# Designing a minibinder for a DUF2188 protein

The target is a DUF2188 domain-containing protein from an unclassified Nitrobacter.

Target sequence: MQERNMGLASYEVFEKGRSWIVLHDGKADHEYATKEAAFEAAVGAASVAIREGDEVHISVTGEAGH

Starting binder: GEEEENFSFTVDPKNKPARKAFEILADIVKNPKSKKSAIKIIKQRLALAKGDPELKKIVKPMEKILIKIIKEEKKKKKKQ

Folding the sequences together gives this model.
Amino acid sequence: MQERNMGLASYEVFEKGRSWIVLHDGKADHEYATKEAAFEAAVGAASVAIREGDEVHISVTGEAGH
Amino acid sequence: GEEEENFSFTVDPKNKPARKAFEILADIVKNPKSKKSAIKIIKQRLALAKGDPELKKIVKPMEKILIKIIKEEKKKKKKQ
Repeated sequence: MQERNMGLASYEVFEKGRSWIVLHDGKADHEYATKEAAFEAAVGAASVAIREGDEVHISVTGEAGH
Repeated sequence: GEEEENFSFTVDPKNKPARKAFEILADIVKNPKSKKSAIKIIKQRLALAKGDPELKKIVKPMEKILIKIIKEEKKKKKKQ
């Protein structure tokens, strides 16, 4: 039922090694050197999806505290 | 510990206050002119969410991740 969301775009940001990855609907979109760059990219893409009428989900899995 | 770095939120474009809050947040993230100004704007967004529980569920995680990102940027610059 929810596998093919009508107008839902998912962006997942997580750290992989020394890079930050953005997954768009489960597929790696780009790699970024910093969390800020990855989050900016995810939010930027999500804002486009919002303008097109899509619901967006953003998830960020960061480093475990200090 | 239990303060997870995992943040997630969903924005429904039909929820106009949430959409507006998200769009403003996106502008800040895309082109942060000043880290100090970004923190002020985040606090203003949280104030907009005060009377709207749905908006609060969206703005709070956004604020948390932005503040953490800005703090990490400050650490890198404070090496002097």

Every structure and binding effect described here is computed rather than measured.

## Trial 1

The binder receives F7W, F9R and E73R. Its strand residues F7 and F9 form backbone hydrogen bonds with target V60 and I58, while E73 grazes target E36. Is the variant at least as good as the starting design, our incumbent?

Result: No, it is predicted to fall far short. No reliable complex emerges. F9 also rests against target I58, so arginine may put a charge where a nonpolar group belongs.

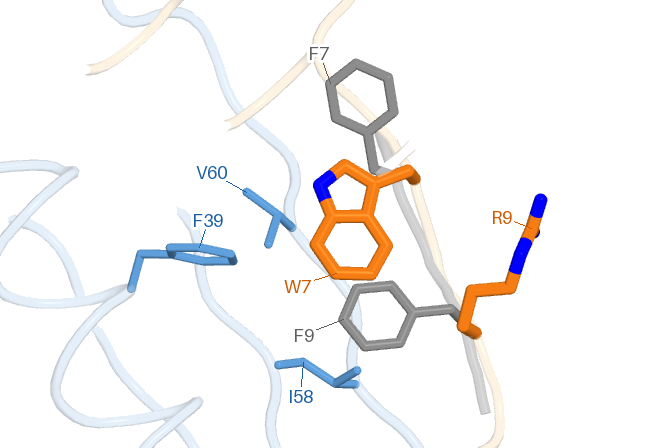
F7W and F9R near target F39, I58 and V60, with old side chains gray, new ones orange and target residues blue. Each close-up shows one of several predicted models, with close polar atoms joined by dashes; a bond that most other predictions lack is treated as absent in the text.

## Trial 2

Binder loop residue P13 nestles against target I50 and G53 to E55, and F22, in helix 1, touches target V43, A46, S47, I50 and I58. Binder E72 lies near the similarly charged target E36. How do P13F, F22N and E72Q affect the favourability of binding?

Result: Predicted favourability drops sharply, leaving no trustworthy binding mode. Small, polar asparagine probably cannot cover that largely nonpolar patch, though its effect is not isolated.

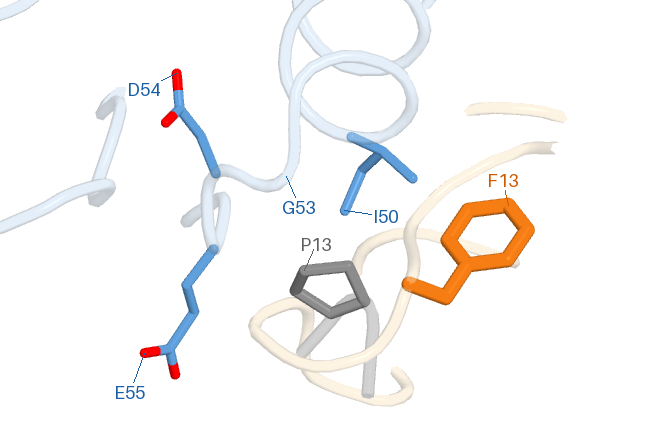
P13F overlaid on the earlier pose, with target I50, G53, D54 and E55.

## Trial 3

F22W, V29L, I65W and I69Y each enlarge a binder side chain. F22 covers the patch around target A46, while the other three share target F39. Does the variant gain or lose affinity?

Result: It loses predicted affinity. W22 adds a hydrogen bond to target S47, and L29 and W65 reach further, but Y69 leaves target F39 and binder V11 stops packing against target V56. The added bulk may disturb the fit.

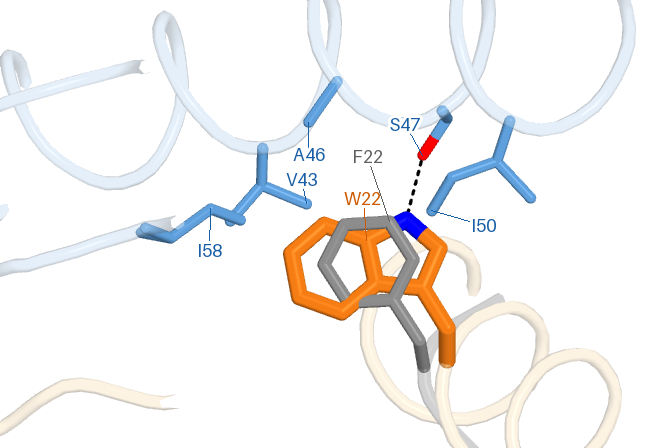
F22W among target V43, A46, S47, I50 and I58.

## Trial 4

The substitutions are F7T, V11T, R19V and I65V. Binder F7 pairs with target V60, V11 touches target I50 and V56, R19 leans on target I50, and I65 meets target F39. Is this a weaker or stronger partner?

Result: Much weaker, the prediction suggests, and its placement is uncertain. Trimming side chains and adding a hydroxyl at position 11 may remove too much nonpolar surface.

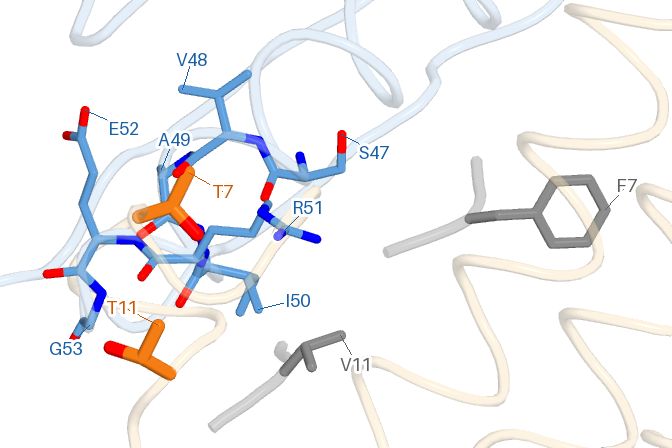
V11T and F7T overlaid on the earlier pose, with target S47 through G53.

## Trial 5

Consider F9Y, V29I, I69F and E72Q. Binder F9 contacts target I58, V29 and I69 touch target F39, and E72 sits near target E36. Is the variant a stronger or weaker binder than the incumbent?

Result: Far weaker in the prediction, with no dependable structure to inspect. Even conservative substitutions might crowd a snug interface or bury a hydroxyl, but no single culprit can be named.

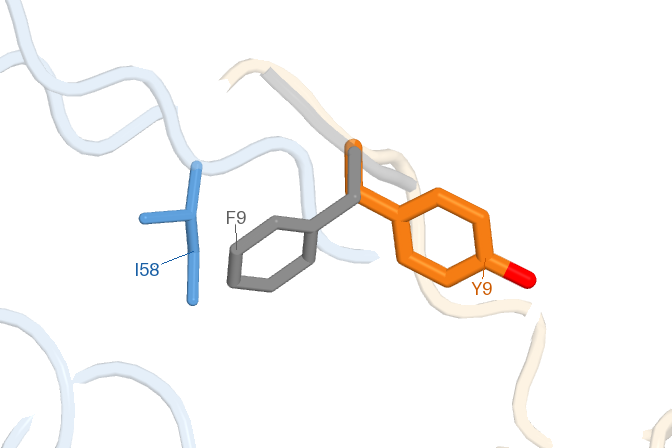
F9Y beside target I58.

## Trial 6

Next come F7Y, I24K, L55V and K75R. Of the old binder residues, only F7 contacts the target steadily, through its backbone bond to target V60. Does this variant at least match the incumbent?

Result: Yes, it is predicted to surpass it, and all four substitutions carry forward. Y7 keeps the backbone bond, and binder K35 gains a salt bridge with target E36. The substituted residues' own contacts do not explain the gain.

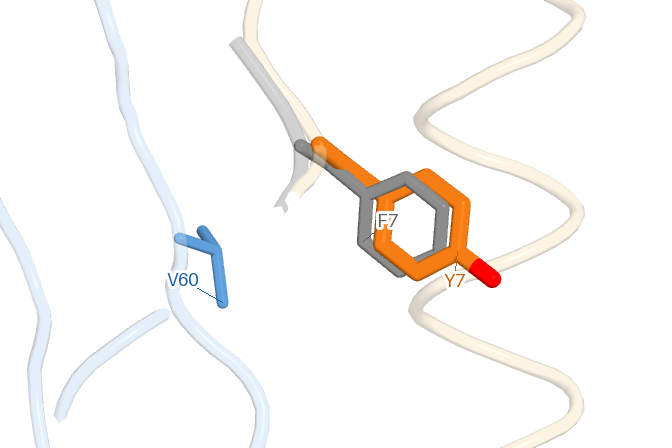
F7Y beside target V60.

## Trial 7

E54H, K68S and K76R all lie in binder helix 3. E54 has no lasting contact, K68 brushes target K35, and K76 grazes target T34. What happens to the favourability of binding?

Result: Computed favourability rises, making this the incumbent. S68 hydrogen-bonds to target K35, R76 skims target R18, W20 and A33, and binder E72 now engages target W20 and K35. Replacing a positive charge near a lysine with a hydrogen-bond partner plausibly contributes.

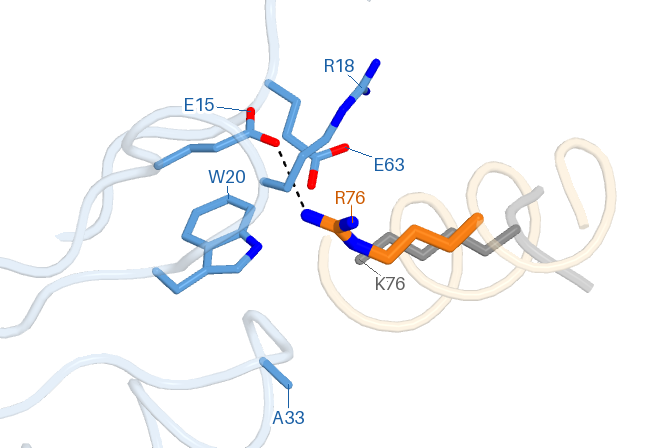
K76R with target E15, R18, W20, A33 and E63, the earlier binder overlaid on the new pose.

## Trial 8

This variant carries V11R, M62W, I69K and K79T. Binder V11 sits against target I50 and V56, M62 against target F39, and I69 against target K35, E36 and F39; K79 has no regular partner. Is affinity gained or lost?

Result: Much of the predicted affinity is lost, and no convincing complex forms. Charges at two nonpolar contacts are a likely cause, and tryptophan may add crowding.

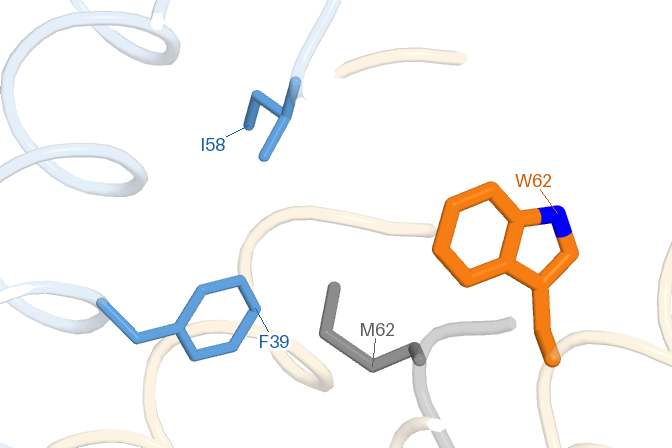
M62W overlaid on the earlier pose, with target F39 and I58.

## Trial 9

Binder S8 touches target S59, while R19 and F22 both meet target I50, the ring also spanning the neighbouring patch. Do S8N, R19I and F22A make a weaker or stronger partner?

Result: A far weaker one is predicted, without a well-defined position on the target. Alanine probably leaves much of the ring's space empty, although the other substitutions may contribute.

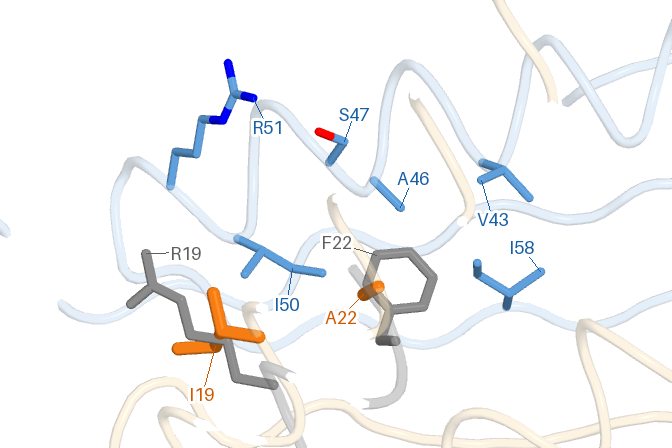
F22A and R19I with target V43, A46, S47, I50, R51 and I58.

## Trial 10

Take F9L, I69A and K79I. Binder F9 rests on target I58, I69 touches target K35, E36 and F39, and K79 makes no consistent contact. Is binding stronger or weaker than the incumbent's?

Result: Weaker, as modelled. L9 retains target I58, but A69 no longer reaches target F39, and binder E72 loses its hydrogen bond to target W20. Binder L66 picks up target F39, apparently without making up for the smaller side chains.

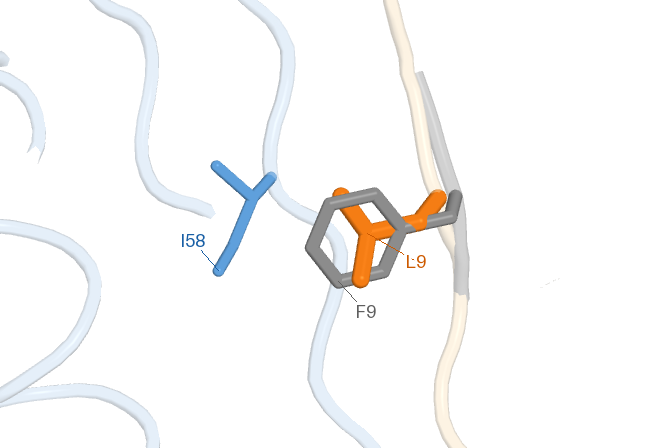
F9L beside target I58.

## Trial 11

The binder now receives E4L, N6T and E23L. On its strand, E4 has no stable partner and N6 hydrogen-bonds to target T61; in helix 1, E23 only brushes target I50. Does the variant clear the incumbent's bar?

Result: Yes, its predicted binding is better, and it becomes the incumbent. L4 lies against target T61 and E63, T6 keeps the hydrogen bond, and L23 covers target S47, I50 and R51. Binder E3 gains a backbone bond to target A64. Together, the substitutions seem to extend both strand pairing and helix packing.

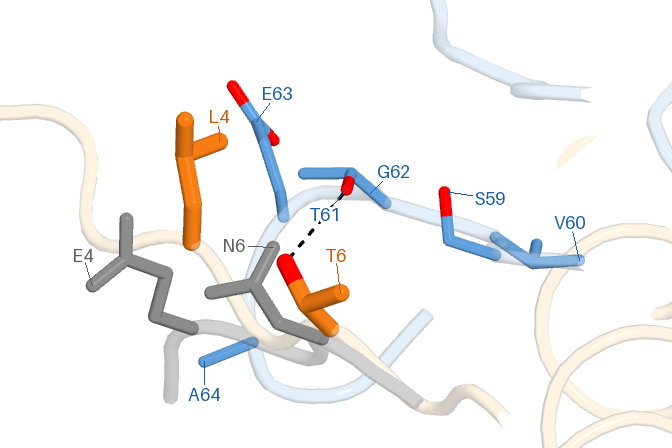
E4L and N6T alongside target S59 through A64.

## Trial 12

Binder Y7 pairs with target V60, P13 fits against target I50 and G53 to E55, and E72 touches target K35. How does the favourability of binding respond to Y7M, P13L and E72D?

Result: It falls steeply in the prediction. M7 preserves the backbone bond, but L13 loses target I50 and D54, and the shorter D72 hardly reaches target K35. Proline's compact, rigid ring may be what seats the binder loop.

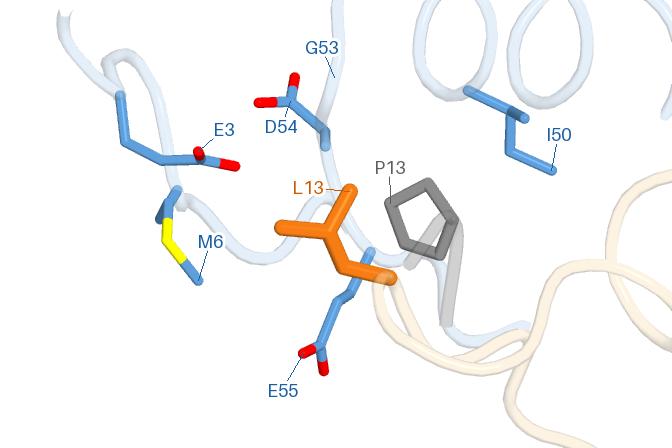
P13L with target M6, I50, G53, D54 and E55.

## Trial 13

The substitutions are E2K, P13Y and L23V. Binder E2 lies against the similarly charged target E63, P13 against the turn around target G53, and L23 against target S47, I50 and R51. Does affinity rise or fall?

Result: Predicted affinity falls. K2 forms a salt bridge with target E63, but Y13 keeps only target G53, and V23 loses steady contact. The lost packing seems to outweigh the better charge pairing.

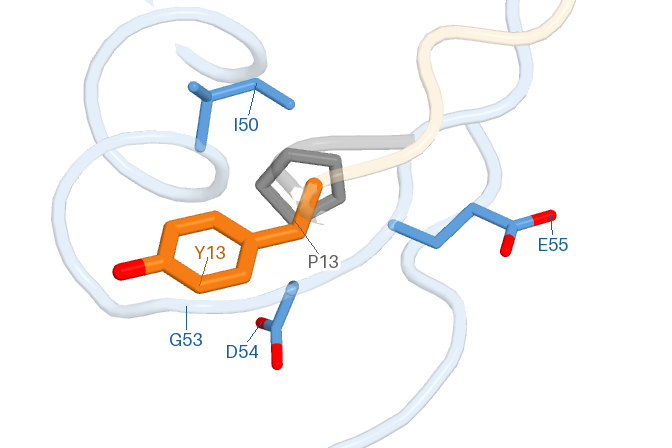
P13Y with target I50, G53, D54 and E55.

## Trial 14

Consider E2F, Y7P and A26R. Binder E2 touches target E63, Y7 pairs with target V60, and A26 just reaches target V43 and S47. Is the variant a weaker or stronger partner?

Result: Weaker, the model suggests. R26 hydrogen-bonds to target S47 and P7 still bonds with target V60, but F2 disengages, and binder E3 and E5 lose contacts with target A64. Proline, lacking an amide hydrogen, may unsettle the strand, as might the change at position 2.

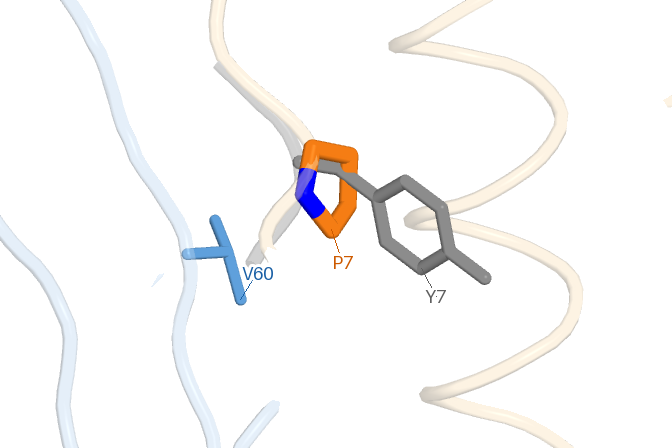
Y7P beside target V60.

## Trial 15

Here the binder takes E2A, V11S, P13R and K35R. Its E2 meets target E63, V11 and P13 share target I50, and its K35 forms a salt bridge with target E36. Does it bind more or less strongly than the incumbent?

Result: Much less strongly, by prediction. A2 and R35 keep their partners, and S11 and R13 add hydrogen bonds to the target backbone. Yet S11 no longer packs against target V56, and R13 leaves target I50. Polar bonds appear to be poor replacements for close packing here.

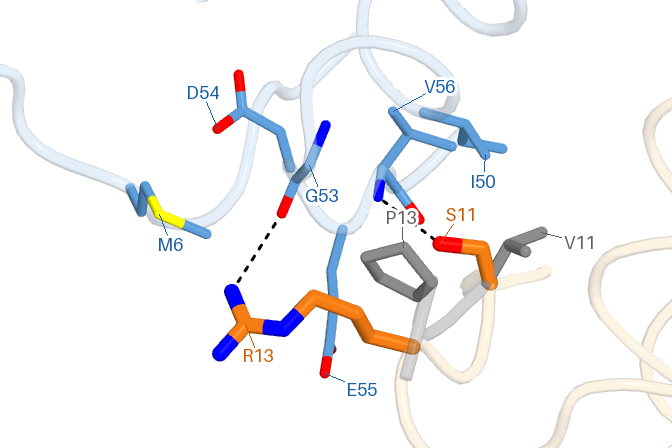
P13R and V11S with target M6, I50 and G53 through V56.

## Trial 16

Binder E2 contacts target E63, Y7 pairs with target V60, and F22 spans target A46, S47, I50 and I58. Do E2D, Y7L and F22I make binding more or less favourable?

Result: Less favourable, as computed. L7 holds the backbone bond, but D2 has no steady partner and I22 touches only target I50. Isoleucine is hydrophobic, but seems to lack the ring's reach.

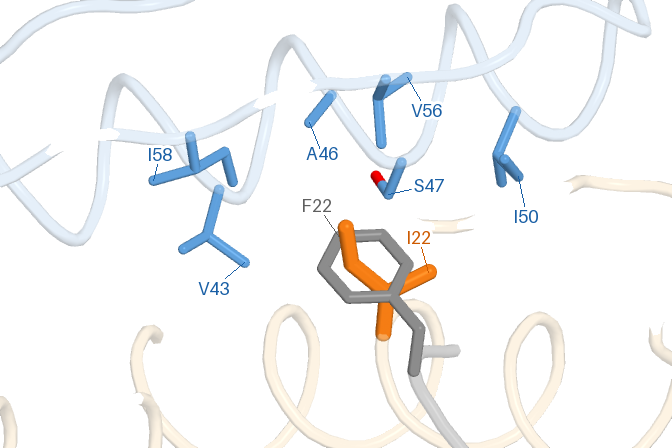
F22I among target V43, A46, S47, I50, V56 and I58.

## Trial 17

Take T10Y, F22L and S68E. Binder T10 hydrogen-bonds to target H57, F22 bridges the target's helix and strand, and S68 hydrogen-bonds to target K35. Does the variant gain or lose affinity?

Result: It loses a great deal of predicted affinity. Both hydrogen bonds disappear, although Y10 rests against target L8 and H57. L22 keeps only target A46 and I50, and E68 scarcely meets target K35 despite the opposite charge. These losses probably add up.

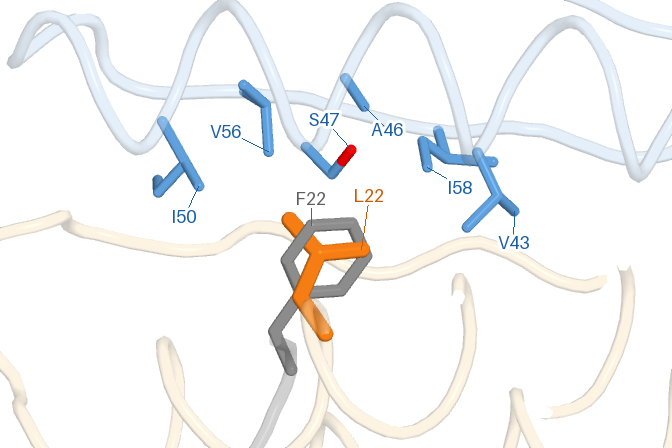
F22L among target V43, A46, S47, I50, V56 and I58.

## Trial 18

The substitutions are E3Q, Y7H, I65E and R75Y. Binder E3 and Y7 make backbone bonds to target A64 and V60, I65 touches target F39 and V60, and R75 rests on target H66. Is this at least as good as the incumbent?

Result: No, it is predicted to fall far below it. The backbone bonds persist, but Y75 loses target H66. E65 forms a salt bridge with target K35 while staying against target F39 and V60, where shielding its charge from water may be costly.

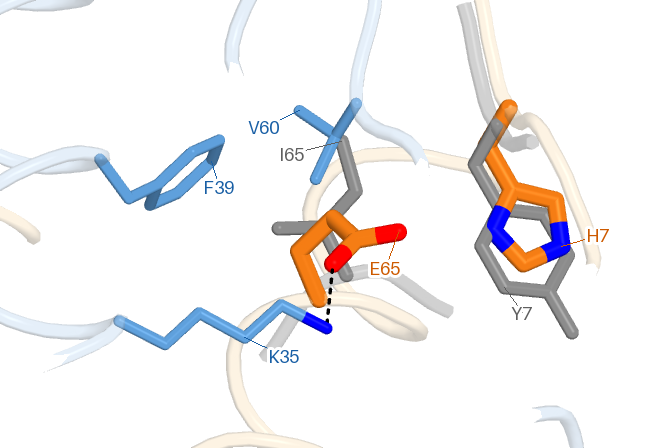
I65E and Y7H with target K35, F39 and V60.

## What the target wants

The best design comes from trial 11 and is predicted to bind far better than the start. It carries E4L, N6T, F7Y, E23L, I24K, E54H, L55V, K68S, K75R and K76R.

Final binder: GEELETYSFTVDPKNKPARKAFLKLADIVKNPKSKKSAIKIIKQRLALAKGDPHVKKIVKPMEKILISIIKEEKRRKKKQ

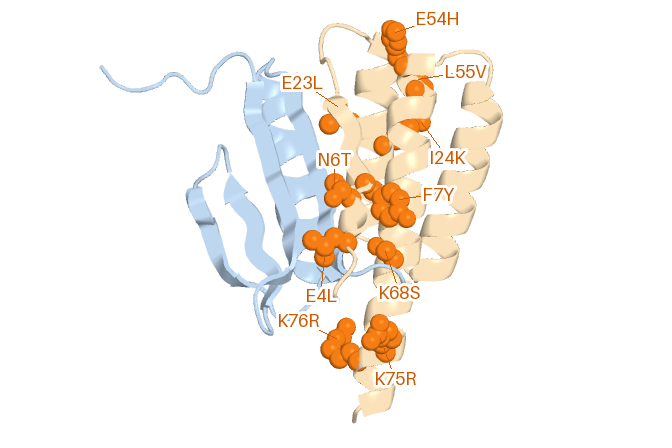
The final complex, with the target pale blue, the binder pale orange and side chains that differ from the start as orange spheres.

Because substitutions always come in groups, preferences at single positions are inferences. The predictions favour a binder strand whose backbone pairs along target V56 to A64, with leucine at position 4, tyrosine at 7, phenylalanine at 9 and hydrogen-bonding threonines at 6 and 10.

They also favour two closely fitted nonpolar clusters. Around target I50, the binder supplies small V11, rigid P13, aromatic F22 and aliphatic L23, supported by R19. Around target F39, it supplies medium-sized V29, M62, I65 and I69. Beside this second cluster, polar partners suit the target's charges: binder S68 for target K35, and binder K35 for target E36.

The predictions disfavour making those nonpolar residues charged, polar, bulkier or smaller, and every variant that replaces binder F9, V11, P13 or F22 fares worse. They favour adding contacts at the edges while preserving the central packing, whose loss a new hydrogen bond or salt bridge does not appear to repay.